Q: How can a minibinder cover a site where greasy side chains lie among polar groups and glycine- and proline-containing loops? The target is a dirigent protein from Triticeae.

Target sequence: MATPLPQTYLTQCCLPCEKELNLVLYLHQVVGPNANQKTIIPTKPGESLFGITAVNNWAIVDAPDFKAKVVGHAQGIHVMADQPSVGYYNSFNLAFVEGSFKGATLQVMGIFNPVGEWAIIGGTGELTMARGTIKYKVLQESAGIESIRELIIRAFYTPPSALVVQGA

Starting binder: MSKKKIKVKSFSMHEFKDKEGKDWALIVLYDEDDDMYQLPMGSIPDPEAKREQIKKVLESGEAVPVEELL

The two are predicted to dock like this:
């Protein structure tokens, strides 16, 4: 006698209510001796910028101040995937190290520029099933070695603890 | 304070505008060993002045801290 696959395979679903996250944080990028990024594939004199690759561990801070409290990190890569223009493909985990989302992450993807928008394409921990956007822009620059970007984060997520059992 | 100094052999400056029309540039420097140094994307109100600043350092042949090219 053949049995059907496990019930999770064939169940009809009522989606649980999502939680909405609205958050303003700041990204602190540093180059030079105290850099929080590292070029791993450079280019040579006379070549295009296409293919430049770096890893980043950018600080996520709670105020638009170069000395603000670190509440997370943007850990990932950026790659010059644009020709002939300037446009870094960027993908990273926004990993929270403080606050209500400590230990959770957002998966972020988009183009890294002075002004723009990133997609939130996932989340882990309390931020499970996250999707949304991050609108960003450079607010401050210092001596060409640091910058602060404002991050306006809006996401929807369904944490495991928020699951609602639908009754008859 | 000890800063790494580089002797700039060449550079490239890549200008672009953001969505609001503000001017920005990505500046890439190369030292005598062809090691690449990339400055953060920065606002650049006078691109000609920046090019001249870097050209003067390049033509001087002097090693300078990367920060002084900003």
């Amino acid at each position: 006698m053949a049995t059907p696959l496990p019930q999770t395979y064939l169940t009809q679903c009522c989606l649980p209510c999502e939680k909405e996250l609205n958050l303003v944080l700041y990204l602190h990028q540093v180059v030079g001796p105290n850099a929080n990024q590292k070029t791993i594939i450079p280019t040579k004199p006379g070549e295009s910028l296409f293919g430049i690759t770096a890893v980043n561990n950018w600080a996520i801070v709670d105020a638009p101040d170069f000395k603000a409290k670190v509440v997370g990190h943007a850990q990932g890569i950026h790659v010059m995937a644009d020709q002939p223009s300037v446009g870094y493909y960027n993908s990273f985990n926004l990993a929270f190290v403080e606050g209500s989302f400590k230990g959770a992450t957002l998966q972020v993807m988009g183009i890294f520029n002075p002004v723009g928008e990133w997609a939130i394409i996932g989340g882990t921990g309390e931020l499970t099933m996250a999707r949304g956007t991050i609108k960003y822009k450079v607010l401050q620059e210092s001596a060409g070695i640091e910058s602060i970007r404002e991050l306006i984060i809006r996401a929807f997520y369904t944490p495991p603890s928020a699951l609602v059992v639908q009754g008859a | 304070m000890s800063k790494k100094k580089i002797k700039v052999k060449s550079f490239s400056m890549h200008e672009f505008k953001d969505k609001e029309g503000k001017d920005w540039a990505l500046i890439v420097l190369y030292d005598e060993d062809d090691d690449m140094y990339q400055l953060p994307m920065g606002s650049i109100p006078d691109p000609e002045a920046k090019r001249e600043q870097i050209k003067k350092v390049l033509e001087s042949g002097e090693a300078v801290p990367v920060e002084e090219l900003l």

A: It must bury nonpolar surface without stranding polar groups. All structures and outcomes here are predictions, which experiments might contradict. Each design modifies the best so far, the parent.

Q: What do Y30F and P40F do?

A: Binder Tyr30 lies against target Thr43, Lys44 and Pro45, and binder Pro40 against target Val31, Gly144 and Ile145. The pair is expected to hurt. Phe30 keeps its neighbours, but Phe40 faces another patch, around target Tyr88 and Phe112, and the binder shifts, perhaps to accommodate the ring.

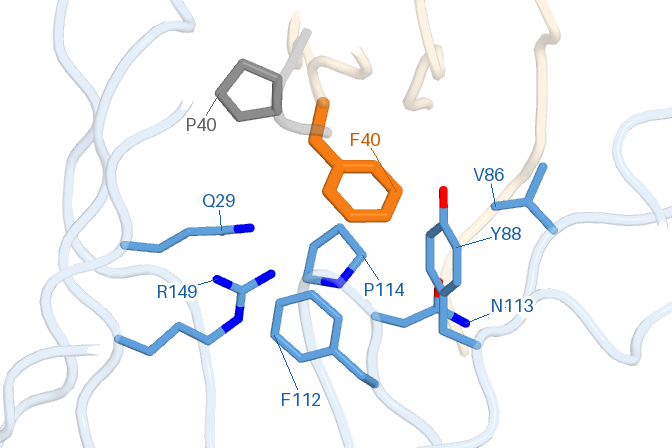
P40F is shown near target Tyr88 and Phe112, with the old side chain gray, the new orange and target residues blue. Here and below, any dashes link polar atoms that lie close in one sampled model; a bond that most other predictions lack is treated as absent in the text.

Q: And W24I with M41Y?

A: Binder Trp24 covers target Pro114, Val138 and Glu141; binder Met41 meets target Phe112 through Pro114. This design scores far below the parent. It has no reliable placement, so contacts cannot explain the drop.

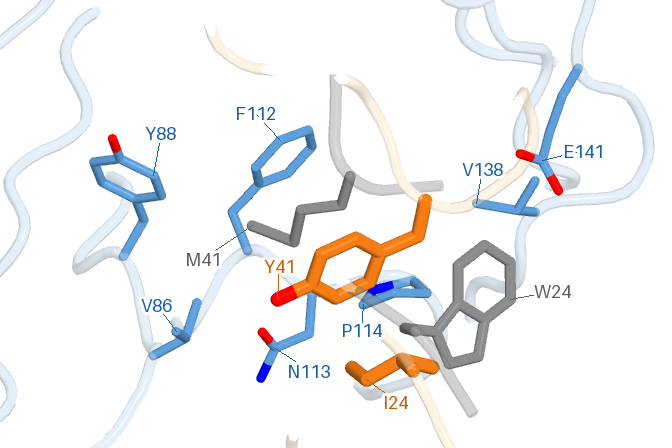
M41Y and W24I are overlaid on the parent's pose near target Phe112, Pro114 and Val138.

Q: What about G42D and S43A?

A: Binder Gly42 grazes target Glu141, to which binder Ser43 hydrogen-bonds. The design scores level with the parent. Neither replacement holds a contact, suggesting those bonds are dispensable.

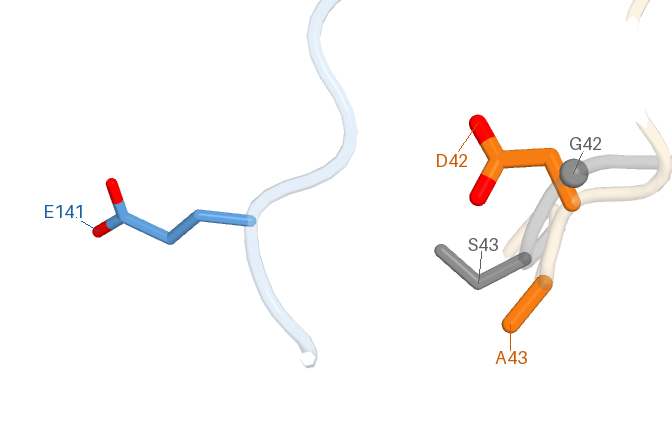
S43A and G42D appear beside target Glu141.

Q: Suppose Y30F comes with S43Q?

A: The binder's tyrosine rests on target Thr43 through Pro45, and its serine bonds to target Glu141. Little change is expected. Phe30 preserves the packing while Gln43 disengages, which points toward P40F as the earlier problem.

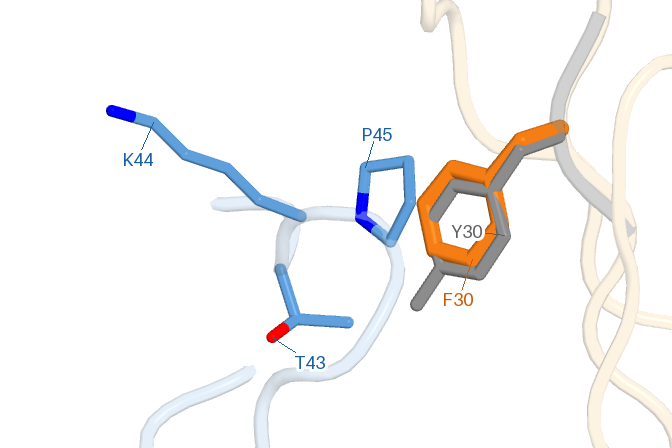
Y30F is drawn with target Thr43, Lys44 and Pro45.

Q: How do H14Y and M36S fare?

A: Binder His14 touches target Leu49; Met36, on the binder's third strand, spans target Thr39, Pro42, Thr43 and Ile52. The result scores below the parent. Tyr14 adds a bond to target Glu47's backbone, but Ser36 hardly reaches its patch, and the lost packing may dominate.

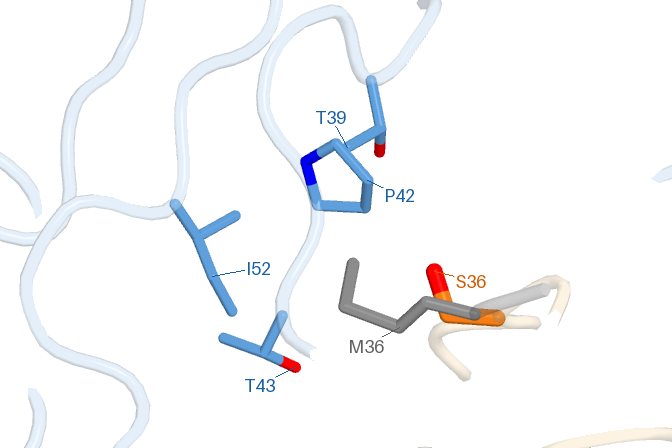
M36S is shown with target Thr39, Pro42, Thr43 and Ile52.

Q: What of S10V with D18E?

A: On the binder's first strand, Ser10 skims target Pro45 and Asp18 contacts target Val115. The effect is expected to be neutral. Val10 settles against that proline while Glu18 loosens its contact, possibly an even trade.

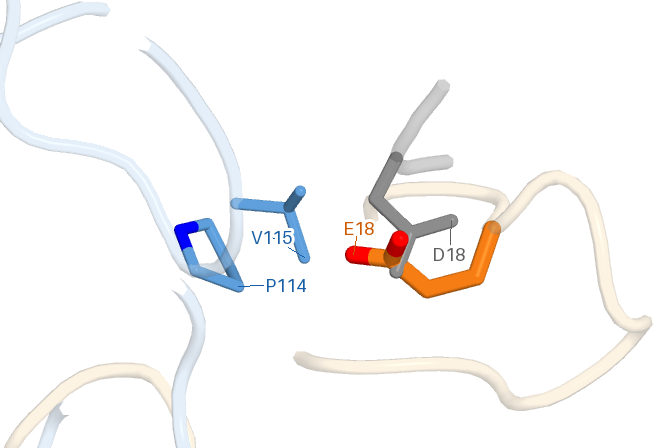
D18E appears near target Pro114 and Val115.

Q: And K4S with V66I?

A: Neither binder loop residue has a lasting target contact. This design scores above the parent and replaces it. Ser4 stays free, while binder Ile66 and Leu70 meet target Ile145, and binder Ser2 bonds to target Gly32's backbone. Extra nonpolar burial may help, though neither edit is isolated.

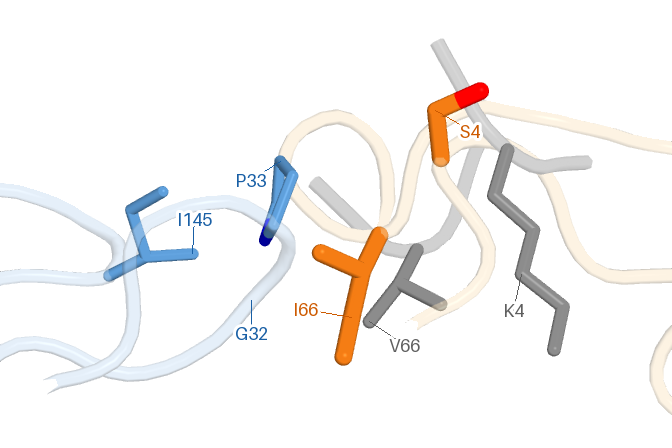
V66I and K4S are drawn with target Gly32, Pro33 and Ile145.

Q: What happens with M36S and Q38W?

A: Binder Met36 covers the patch around target Ile52, and binder Gln38 now hydrogen-bonds to target Thr39 and Tyr88. Together the edits are expected to hurt. Trp38 lies against target Thr39 and Ile52 without those bonds, and Ser36 again makes scant contact. Either loss could matter.

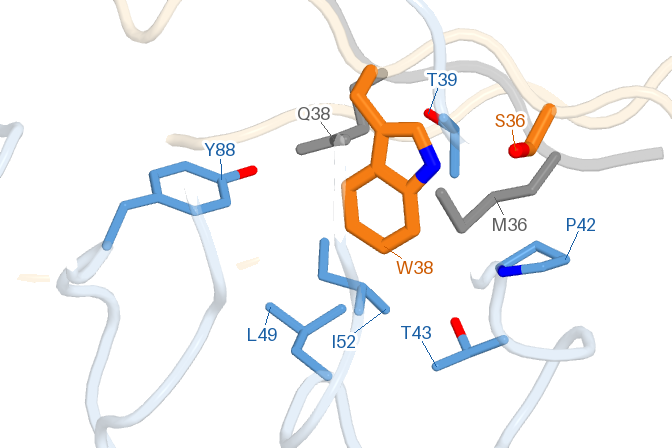
Q38W and M36S appear among target Thr39, Ile52 and Tyr88.

Q: How about S10M and Y30H?

A: Binder Ser10 brushes target Pro45; binder Tyr30 lines that loop, bonding to target Thr43 and Lys44's backbone. The design scores far below the parent. No dependable pose emerges, leaving the cause open.

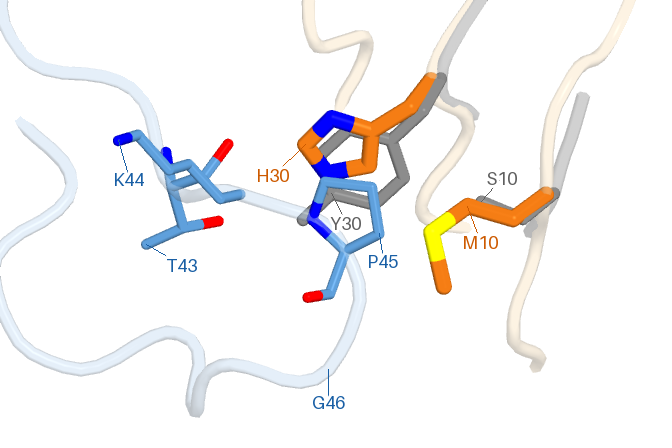
Y30H and S10M are overlaid on the parent's pose beside target Thr43 through Gly46.

Q: What follows from V28W with I66Y?

A: Binder Val28 just reaches target Leu49, and binder Ile66 contacts target Ile145. These edits are expected to hurt badly. Trp28 meets target Leu49 and Ile52, and Tyr66 adds target Gly32 and Pro33, but binder Ser2 and Tyr30 lose bonds to the target backbone. The bulk may disturb the surrounding fit.

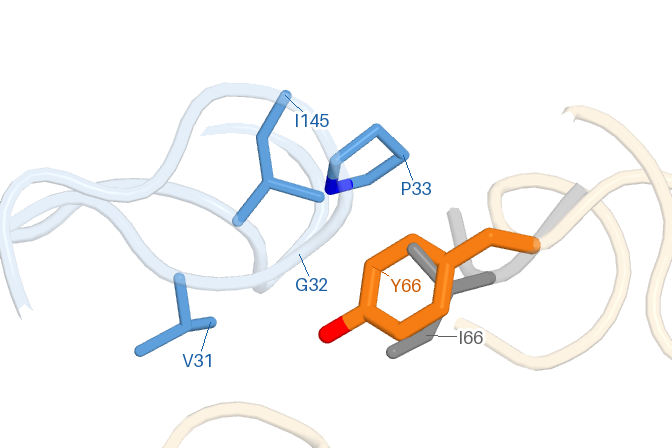
I66Y is shown near target Gly32, Pro33 and Ile145.

Q: And L26Y with E67I?

A: Binder Leu26 sits on target Val86, and binder Glu67 on target Ile145. The pair scores far below the parent. Both contacts survive, Tyr26 adds target Leu49 and Tyr88, and binder Ser2 loses its bond. That hardly explains so large a drop.

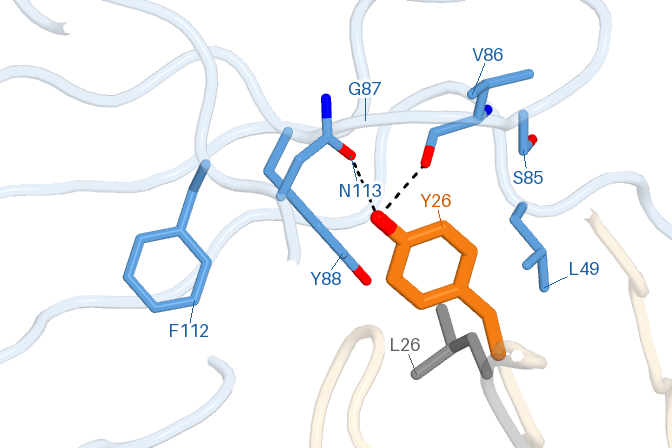
L26Y appears with target Leu49, Val86 and Tyr88.

Q: What about L26P and P40L?

A: Binder Leu26 touches target Val86; binder Pro40 touches target Val31 and Ile145. This combination is expected to hurt. Leu40 gains contacts, including a backbone bond to target Gly144, but Pro26 loses its hold. Lacking an amide hydrogen, proline may also weaken the binder's second strand.

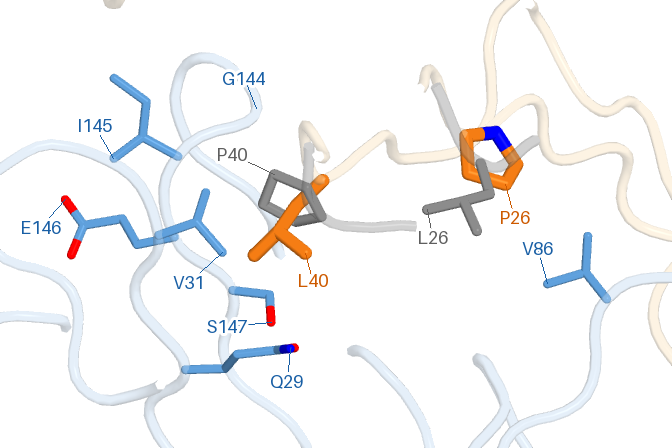
P40L and L26P are drawn with target Val31, Val86 and Gly144.

Q: How do G42N and I44V compare?

A: In the parent, neither binder loop position engages the target consistently. The edits are expected to help, and both carry forward. Asn42 hydrogen-bonds to target Gly144's backbone while Val44 stays unengaged. An amide plausibly suits exposed backbone, though Val44 could contribute indirectly.

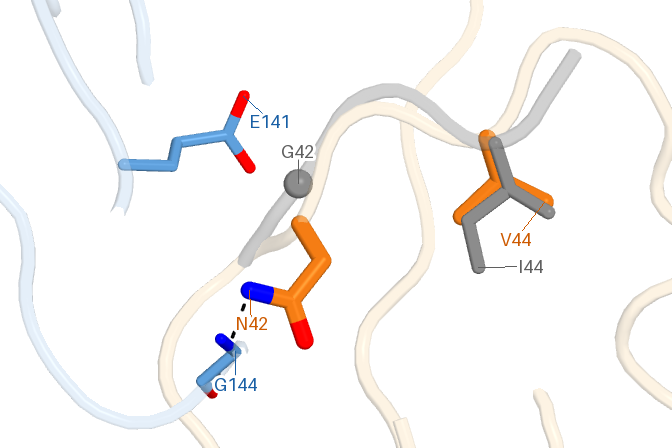
G42N and I44V appear near target Glu141 and Gly144.

Q: What do L39N and L70F do?

A: Binder Leu39 grazes target Val31 and Gly144, and binder Leu70 rests on that glycine. Scoring above the parent, this design takes its place. Asn39 remains peripheral, while Phe70 covers both target residues. A flat ring may suit the surface glycine leaves open, but the edits share the credit.

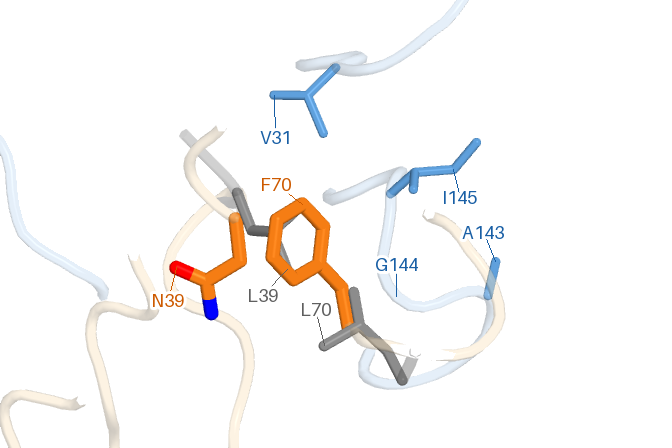
L70F and L39N are shown with target Val31 and Gly144.

Q: And F16M with E67Y?

A: Binder Phe16 bridges target Val86 and Pro114; binder Glu67 meets target Ile145. The design scores about even, and the parent stays. Met16 keeps only the proline, and Tyr67 moves to target Ala143. New packing elsewhere may compensate.

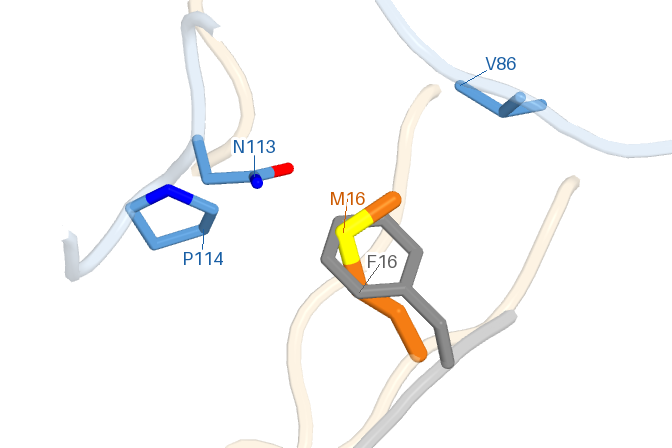
F16M is drawn beside target Val86 and Pro114.

Q: What about N42R with F70Q?

A: Binder Asn42 now bonds to target Glu146's backbone, and binder Phe70 covers target Val31 and Gly144. The pair is expected to hurt greatly. Arg42 touches target Gly144 without that bond, and Gln70 trades target Val31 for Ala143. Both losses probably contribute.

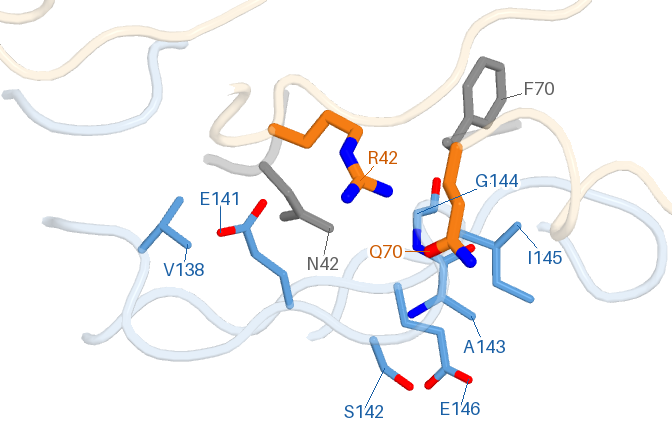
N42R and F70Q appear along target Glu141 through Glu146.

Q: Which design is best overall?

A: The one carrying K4S, L39N, G42N, I44V, V66I and L70F scores far above the start, with a confidently predicted interface.

Its sequence: MSKSKIKVKSFSMHEFKDKEGKDWALIVLYDEDDDMYQNPMNSVPDPEAKREQIKKVLESGEAVPIEELF

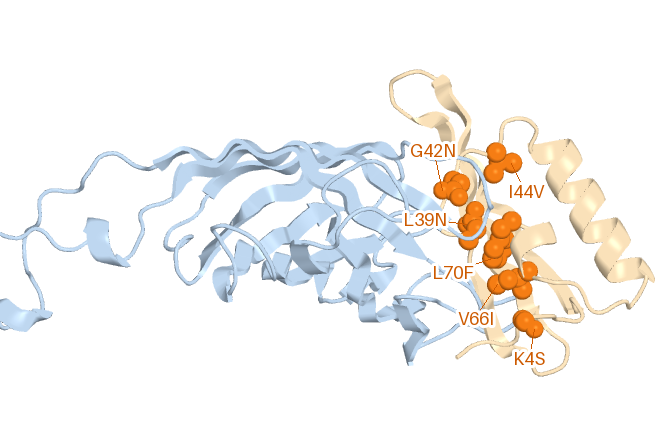
The whole final complex shows the target pale blue, the binder pale orange and side chains changed from the start as orange spheres.

Q: So what does this target want from a binder?

A: The predictions favor fitted nonpolar packing plus a few hydrogen bonds, although paired edits blur individual contributions. On the binder's strands, that means Leu26 on target Val86, Trp24 on target Pro114 and Val138, tyrosine or phenylalanine at position 30 along target Thr43 through Pro45, and a long Met36 reaching target Ile52. In its loops, they favor Met41 near target Phe112, with compact Pro40, branched Ile66 and aromatic Phe70 around target Val31, Gly144 and Ile145. The binder amides Gln38 and Asn42 supply bonds to target Tyr88 and Glu146's backbone, respectively.

Binder positions 16, 18 and 43 appear more tolerant. The predictions argue against shrinking binder Trp24 or Met36, putting proline in the second strand, or replacing Asn42 and Phe70 together. Designs with large aromatics at binder positions 26, 28, 38, 40 or 66 also score below their parents: touching more of the target need not improve predicted binding.